# Shaping a nanobody against a Paenibacillus serine kinase

The target is listed as a Paenibacillus serine kinase and may represent just one domain. The site spans helices and neighbouring loops and strands, mixing charged and hydrophobic side chains.

Target sequence: MVNHKVTVLNQMGLHTRPVKEIVKTAGGFRSEILIKRETKTANAKSFVSTIALGAARGTELLLTAEGEDEEQALREIVELFENKFGED

The binder is a 116-residue nanobody, numbered sequentially, with binding loops CDR1, CDR2 and CDR3.

Starting sequence: EVQLVESGGGLVQAGGSLRLFCAASGFTSSAGYMAWLRQAPGKRREWVALILYSGDTDYADSVKDRFTISRDNAKNTVSLQMNSLKPEDTAIYFCAREDGEYFLLWGQGTQVTVSS

Folding the sequences together gives this model.
């Protein structure tokens, strides 16, 4: 298992479009990928649970990945956050 | 038990069309998104199209304007209309569906082969 902290950097936060990018990217990997916000945990492959995080700009999240492709999975999800999901 | 069954694959000449179908059963949630992914030999599985329960869609750039995803919420099915097919579209196509907060399952896939 690997983990990495990210911060939501894009202006609008985790609204519909960034969450679609997360589930598309995560869905291509075999690893389990979780997004943790304080006491809430979302499955990155689930649109419903990820959008429910309600993560606004400035929110810190812990990403975890566990599986045969865990390092690449984590790296690609981290890049989405760092690139602001192609926004602003 | 959750099951996803793809159908409609086959051999088609470049420029042709094909329609894939996927039937989902055993899901208890109605709100999950549905998707098509594909994997060519020696390449990573890539997403192709996604459709939310609301009907909102998204497509990979490589298939945009050529492929159309649609869903029938009452029948719990998703389809992919593939037009203007290219040899580069050759792959095993997998149907996928999200069920609640649990990660989605894929079916066994259906082979699409586009000859030049």
């Amino acid at each position: 298992m690997v983990n990495h902290k990210v911060t939501v950097l894009n202006q609008m936060g985790l609204h519909t479009r960034p969450v679609k990018e997360i589930v598309k990217t995560a869905g291509g990997f075999r690893s389990e990928i979780l997004i943790k916000r304080e006491t809430k945990t979302a499955n990155a492959k689930s649109f419903v649970s990820t959008i429910a995080l309600g993560a606004a700009r400035g929110t810190e999240l812990l990403l975890t990945a566990e599986g045969e492709d865990e390092e690449q999975a984590l790296r690609e999800i981290v890049e989405l956050f760092e690139n602001k999901f192609g926004e602003d | 038990e959750v099951q996803l069954v793809e159908s409609g694959g086959g051999l088609v000449q470049a420029g042709g069309s094909l329609r894939l179908f996927c039937a989902a059963s055993g899901f208890t949630s109605s709100a999950g998104y549905m998707a098509w992914l594909r994997q060519a030999p020696g390449k990573r599985r890539e997403w192709v199209a996604l459709i939310l329960y609301s009907g909102d869609t998204d497509y990979a750039d490589s298939v945009k304007d050529r492929f159309t995803i649609s869903r029938d919420n009452a029948k719990n099915t998703v389809s992919l209309q593939m037009n203007s097919l290219k040899p580069e579209d050759t792959a095993i196509y997998f149907c996928a569906r999200e069920d609640g907060e649990y990660f989605l399952l894929w079916g066994q896939g259906t082979q699409v082969t586009v000859s030049s």

All structures and binding changes here are computed, not measured in the lab. Each round mutates the template, the best design so far.

## Round 1

Binder Ala31 (CDR1) grazes target Val48, and Phe103 (CDR3) grazes target Asn43. Does A31I+F103D affect binding?

Result: It seems to: predicted binding improves, and this becomes the template. Ile31 makes no steady contact and Asp103 still only grazes target Asn43, so contacts explain neither the gain nor which mutation supplies it.

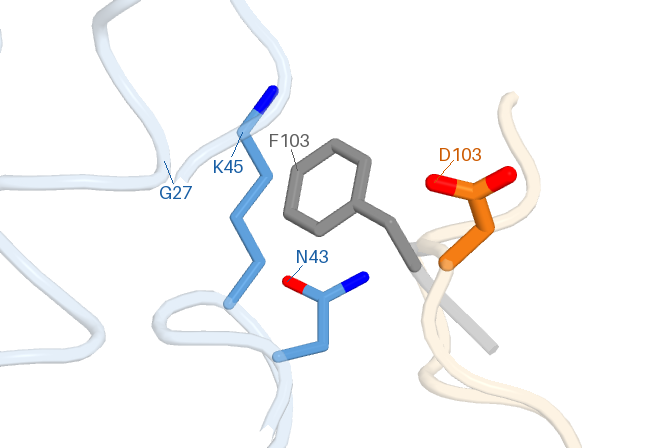
F103D with target Gly27, Asn43 and Lys45 (old side chain gray, new orange, target residues blue). In every panel, a dashed line is a polar contact in that particular model; the text follows the consensus of the predictions, so the two can differ.

## Round 2

In CDR2, Leu50 rests against target Lys24 and Thr57 brushes target Lys20. Is binding enhanced by L50W+T57E?

Result: No, predicted binding is diminished. Trp50 lies against target Lys20 and Phe47, while Glu57 finds no steady partner. The bulky ring may fit poorly, but either mutation could be responsible.

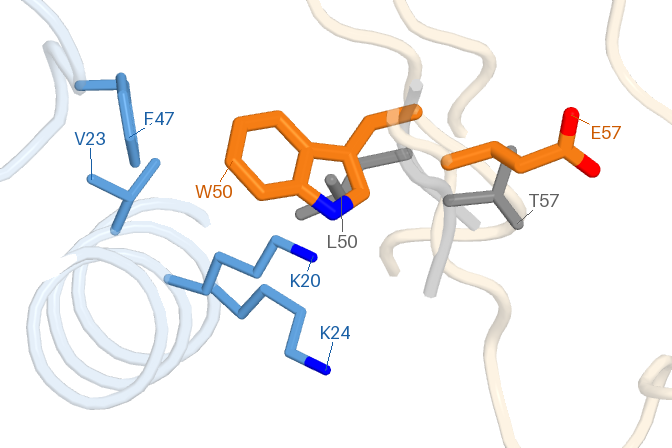
L50W+T57E with target Lys20, Val23, Lys24 and Phe47.

## Round 3

Glu98 (CDR3) nestles against target Ser46, Phe47 and Val48, hydrogen-bonding to the serine and to the backbone of the other two. Does E98D weaken or strengthen the grip?

Result: It weakens the modelled grip. Asp98 keeps the bonds to target Ser46 and Phe47 but loses Val48 and the packing against Phe47. One carbon shorter, it probably lacks the reach.

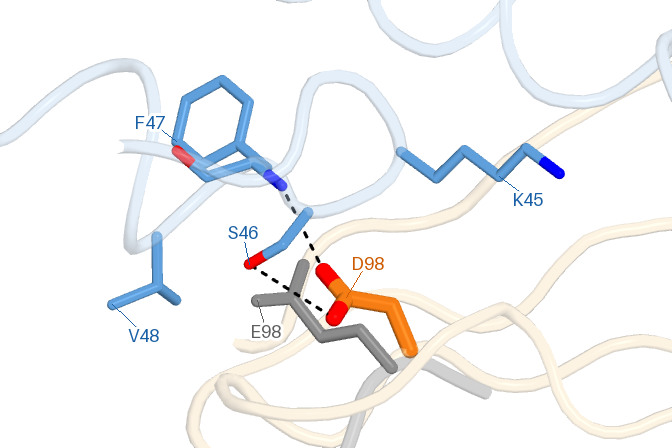
E98D with target Ser46, Phe47 and Val48.

## Round 4

Binder Asp103 only skims target Asn43. D103E: keep or toss?

Result: Toss; predicted binding worsens sharply, and no reliable complex emerges. The charge is unchanged and the larger phenylalanine was tolerated earlier, so neither charge nor size readily explains this.

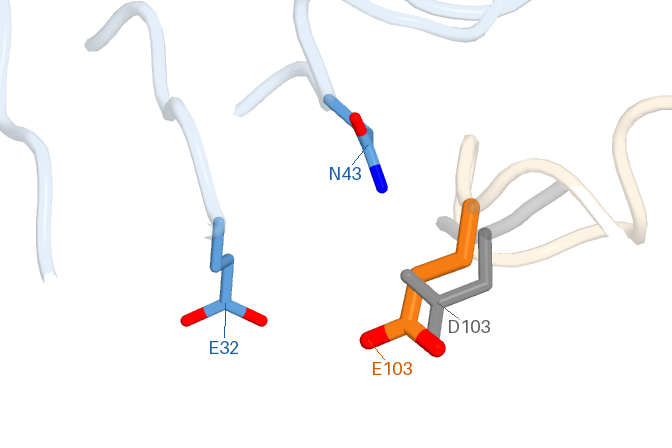
D103E overlaid on the template's pose, with target Glu32 and Asn43.

## Round 5

Gly32 (CDR1) lightly touches target Val48. Where does G32T stand relative to the template?

Result: Far behind in predicted binding, with its placement uncertain. A branched side chain may crowd this spot or restrict a backbone shape that glycine allows.

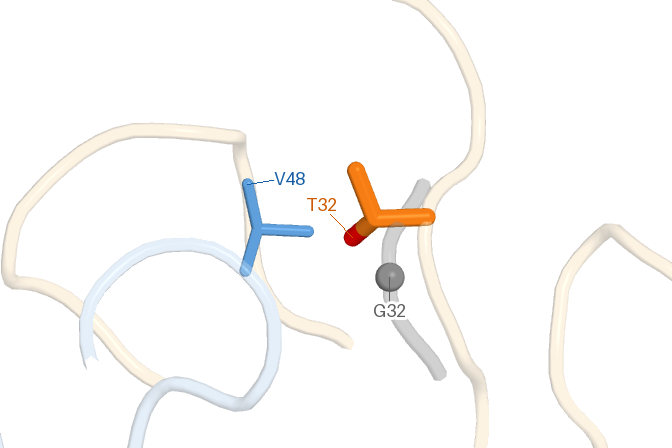
G32T with target Val48.

## Round 6

Tyr33 (CDR1) presses against target Val23 and Phe47 and hydrogen-bonds to the backbone of target Lys45; binder Leu50 contacts target Lys24. Does Y33D+L50F affect binding?

Result: It seems to: predicted binding drops steeply, leaving no trustworthy pose. Swapping a ring for a short acid beside hydrophobic residues is plausibly costly, though Phe50 may contribute.

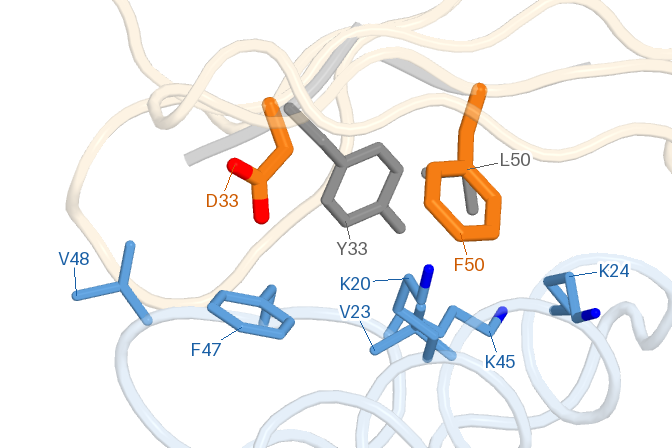
Y33D+L50F overlaid on the template's pose, with target Val23, Lys24, Lys45 and Phe47.

## Round 7

Binder Thr57 brushes target Lys20, and Leu104 (CDR3) grazes target Gly27 and Lys45. Is binding enhanced by T57I+L104V?

Result: Yes, greatly enhanced in the prediction, making this the template. Ile57 has no steady contact, but Val104 settles against target Lys45 and Ser46. Elsewhere, binder Leu37 meets target Gly27 and binder Asp58 packs against target Lys20, although binder Arg45 nears the like-charged target Lys45. The smaller valine may permit closer seating, but this round cannot separate the mutations.

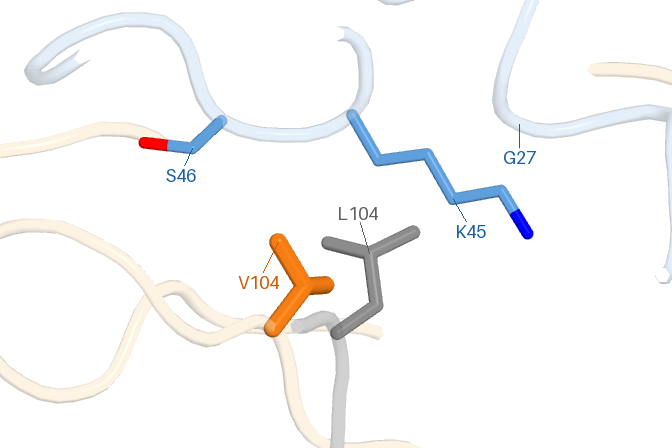
L104V with target Gly27, Lys45 and Ser46.

## Round 8

Tyr102 (CDR3) leans on target Ser49 and makes a backbone hydrogen bond to target Asn43. Does Y102F weaken or strengthen the grip?

Result: It strengthens the predicted grip and is carried forward. Phe102 keeps the bond and now lies along target Thr41, Ala42 and Asn43. Without a polar hydroxyl to accommodate, the ring probably sits more easily on this strand.

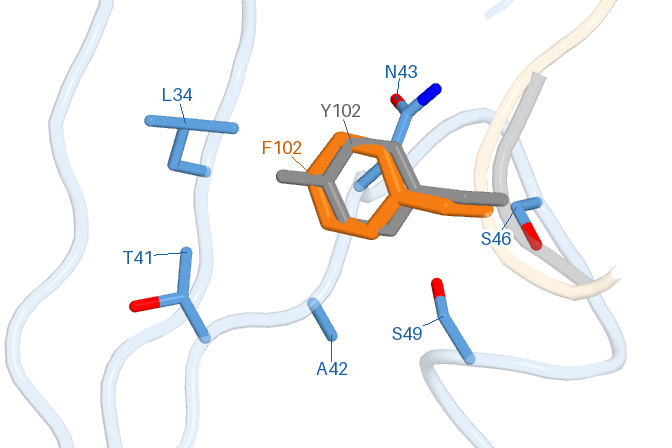
Y102F with target Thr41, Ala42, Asn43 and Ser49.

## Round 9

Leu52 (CDR2) sits against target Lys20 and Phe47, while binder Asp103 skims target Asn43. L52N+D103E: keep or toss?

Result: Toss; computed binding is much worse, with no dependable pose. Polar asparagine may suit target Phe47 poorly, but D103E was already damaging alone, so the cost of L52N is unknown.

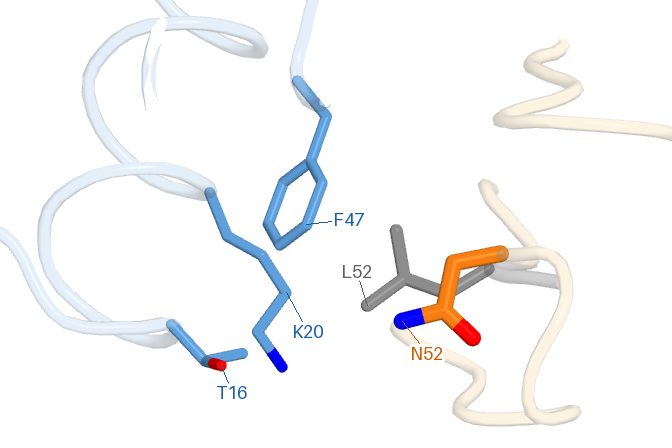
L52N overlaid on the template's pose, with target Thr16, Lys20 and Phe47.

## Round 10

Binder Tyr33 contacts target Val23, Phe47 and the Lys45 backbone; binder Asp103 remains at the fringe of target Asn43. Where does Y33F+D103L stand against the template?

Result: Far behind in the prediction, without a convincing complex. One mutation removes a hydrogen-bonding hydroxyl and the other a charge; either could matter.

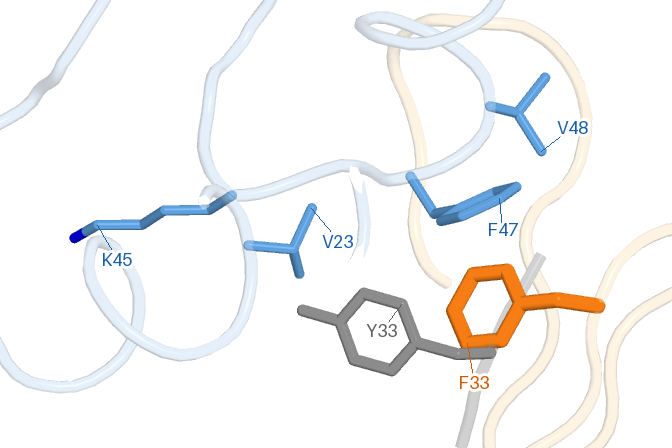
Y33F with target Val23, Lys45 and Phe47.

## Round 11

Binder Phe102 covers target Thr41, Ala42 and Asn43. Does F102W affect binding?

Result: It seems to: predicted binding weakens. Trp102 retains those contacts and the backbone bond, and also reaches target Leu34, so lost contacts are not the explanation. Like tyrosine, tryptophan is larger and more polar than phenylalanine, and may fit less comfortably.

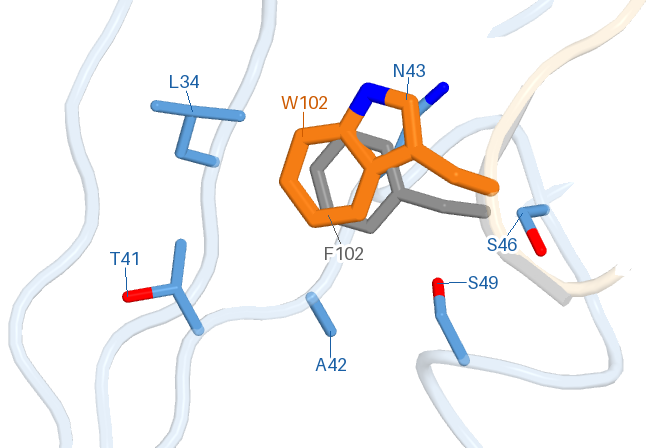
F102W with target Leu34, Thr41, Ala42 and Asn43.

## Round 12

Binder Leu50 now just brushes target Val23 and Lys24, and binder Glu98 hydrogen-bonds along target Ser46 to Val48. Is binding enhanced by L50I+E98L?

Result: No, it is greatly diminished in the model, and the pose becomes uncertain. Leucine's side chain cannot form glutamate's hydrogen bonds, a likely cause given round 3, though L50I is untested alone.

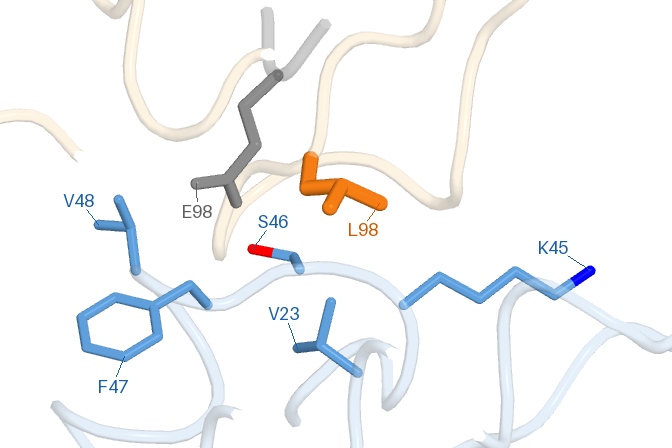
E98L overlaid on the template's pose, with target Ser46, Phe47 and Val48.

## Round 13

Asp58 (CDR2) rests on target Lys20 and forms salt bridges with target Lys20 and Lys24. Does D58A weaken or strengthen the grip?

Result: It weakens the predicted grip severely, and no reliable pose remains. Alanine offers the lysines no countercharge, suggesting that these bridges anchor the binder.

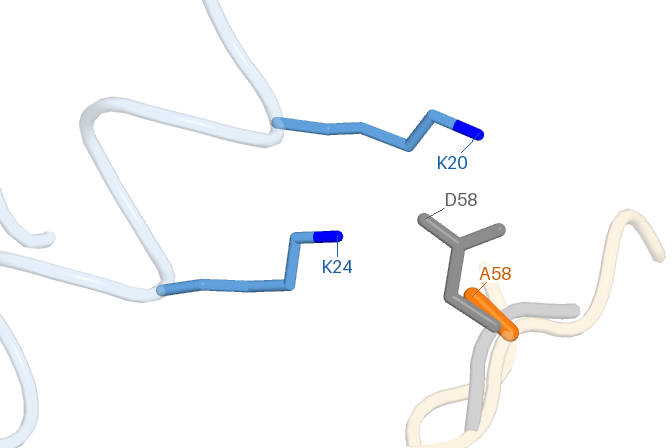
D58A overlaid on the template's pose, with target Lys20 and Lys24.

## Round 14

Binder Leu52 contacts target Lys20 and Phe47, and binder Phe102 lines target Thr41 to Asn43. L52W+F102Y: keep or toss?

Result: Toss; expected binding falls sharply, with no credible placement. Tyr102 was tolerated earlier, so crowding by Trp52 is the likelier cause, though the two may compound.

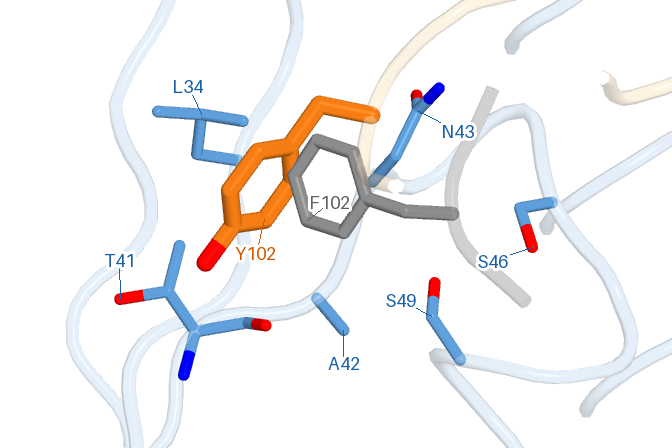
F102Y overlaid on the template's pose, with target Thr41, Ala42 and Asn43.

## Round 15

Binder Val104 tucks against target Lys45 and Ser46. Where does V104L stand relative to the template?

Result: Far behind in predicted binding. Leu104 keeps target Lys45 but loses Ser46. Binder Arg44, Glu101 and Phe102 also lose their packing against target Gly28, Val48 and Thr41, respectively. The longer side chain probably props the surfaces apart, supporting a role for valine in round 7.

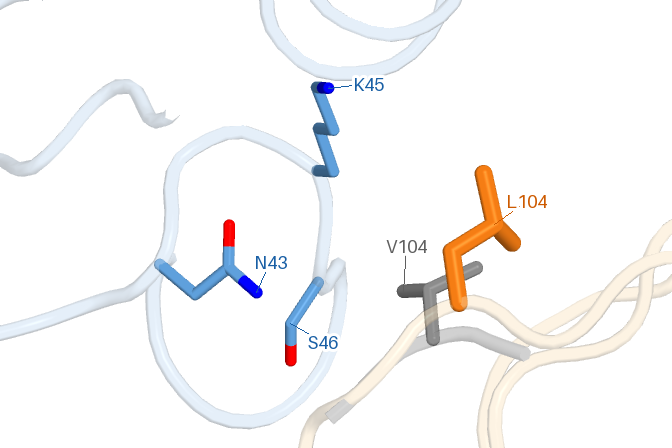
V104L with target Asn43, Lys45 and Ser46.

## Round 16

Binder Tyr33 still packs against target Val23 and Phe47 and hydrogen-bonds to the target Lys45 backbone. Does Y33F alone affect binding?

Result: It seems to: predicted binding weakens drastically, leaving no trustworthy pose. Only the hydroxyl is removed, so its hydrogen bond appears crucial.

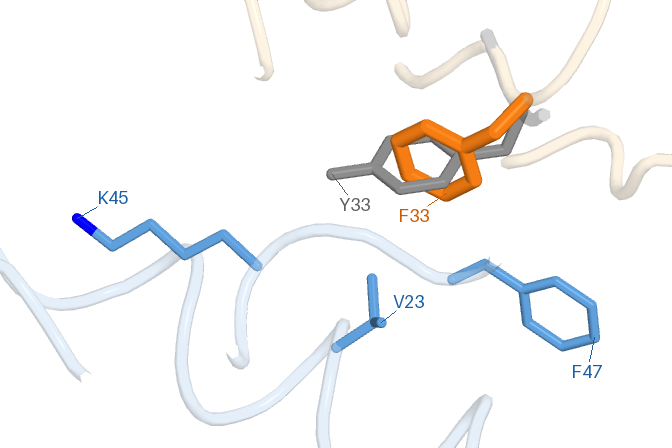
Y33F overlaid on the template's pose, with target Val23, Lys45 and Phe47.

## The final design

The best design comes from round 8 and carries A31I+T57I+Y102F+F103D+L104V. Its modelled interface is confident, and its predicted binding far exceeds the starting design's.

Final sequence: EVQLVESGGGLVQAGGSLRLFCAASGFTSSIGYMAWLRQAPGKRREWVALILYSGDIDYADSVKDRFTISRDNAKNTVSLQMNSLKPEDTAIYFCAREDGEFDVLWGQGTQVTVSS

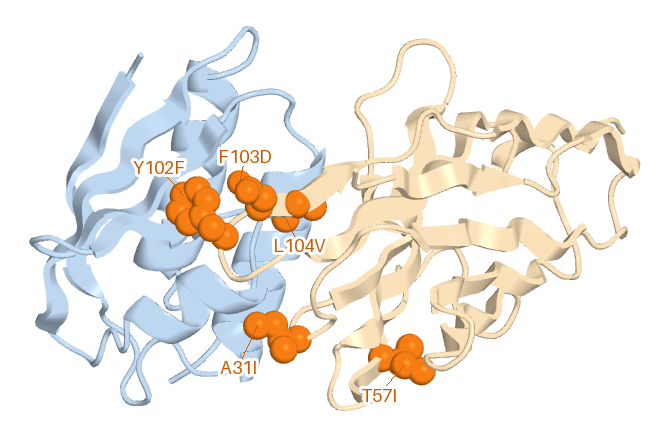
The final complex, with the target pale blue, the binder pale orange and side chains that differ from the start as orange spheres.

## What this target wants

The predictions favor three polar anchors on the binder: tyrosine at 33 for the target Lys45 backbone, an acid at 58 for target Lys20 and Lys24, and full-length glutamate at 98 for target Ser46 to Val48. Around them, they favor close-fitting hydrophobic side chains: phenylalanine at 102 along target Thr41 to Asn43, and compact valine at 104 against target Lys45 and Ser46.

Binder Leu50 and Leu52 appear worth retaining, though they change only in paired mutations. The salt bridges from binder Asp56 to target Lys20 and binder Arg44 to target Glu76 go untested.

The predictions disfavor stripping or shortening the anchors, adding bulk at binder positions 32, 102 or 104, and replacing Asp103 with glutamate. On this surface, fit appears to matter more than side-chain size.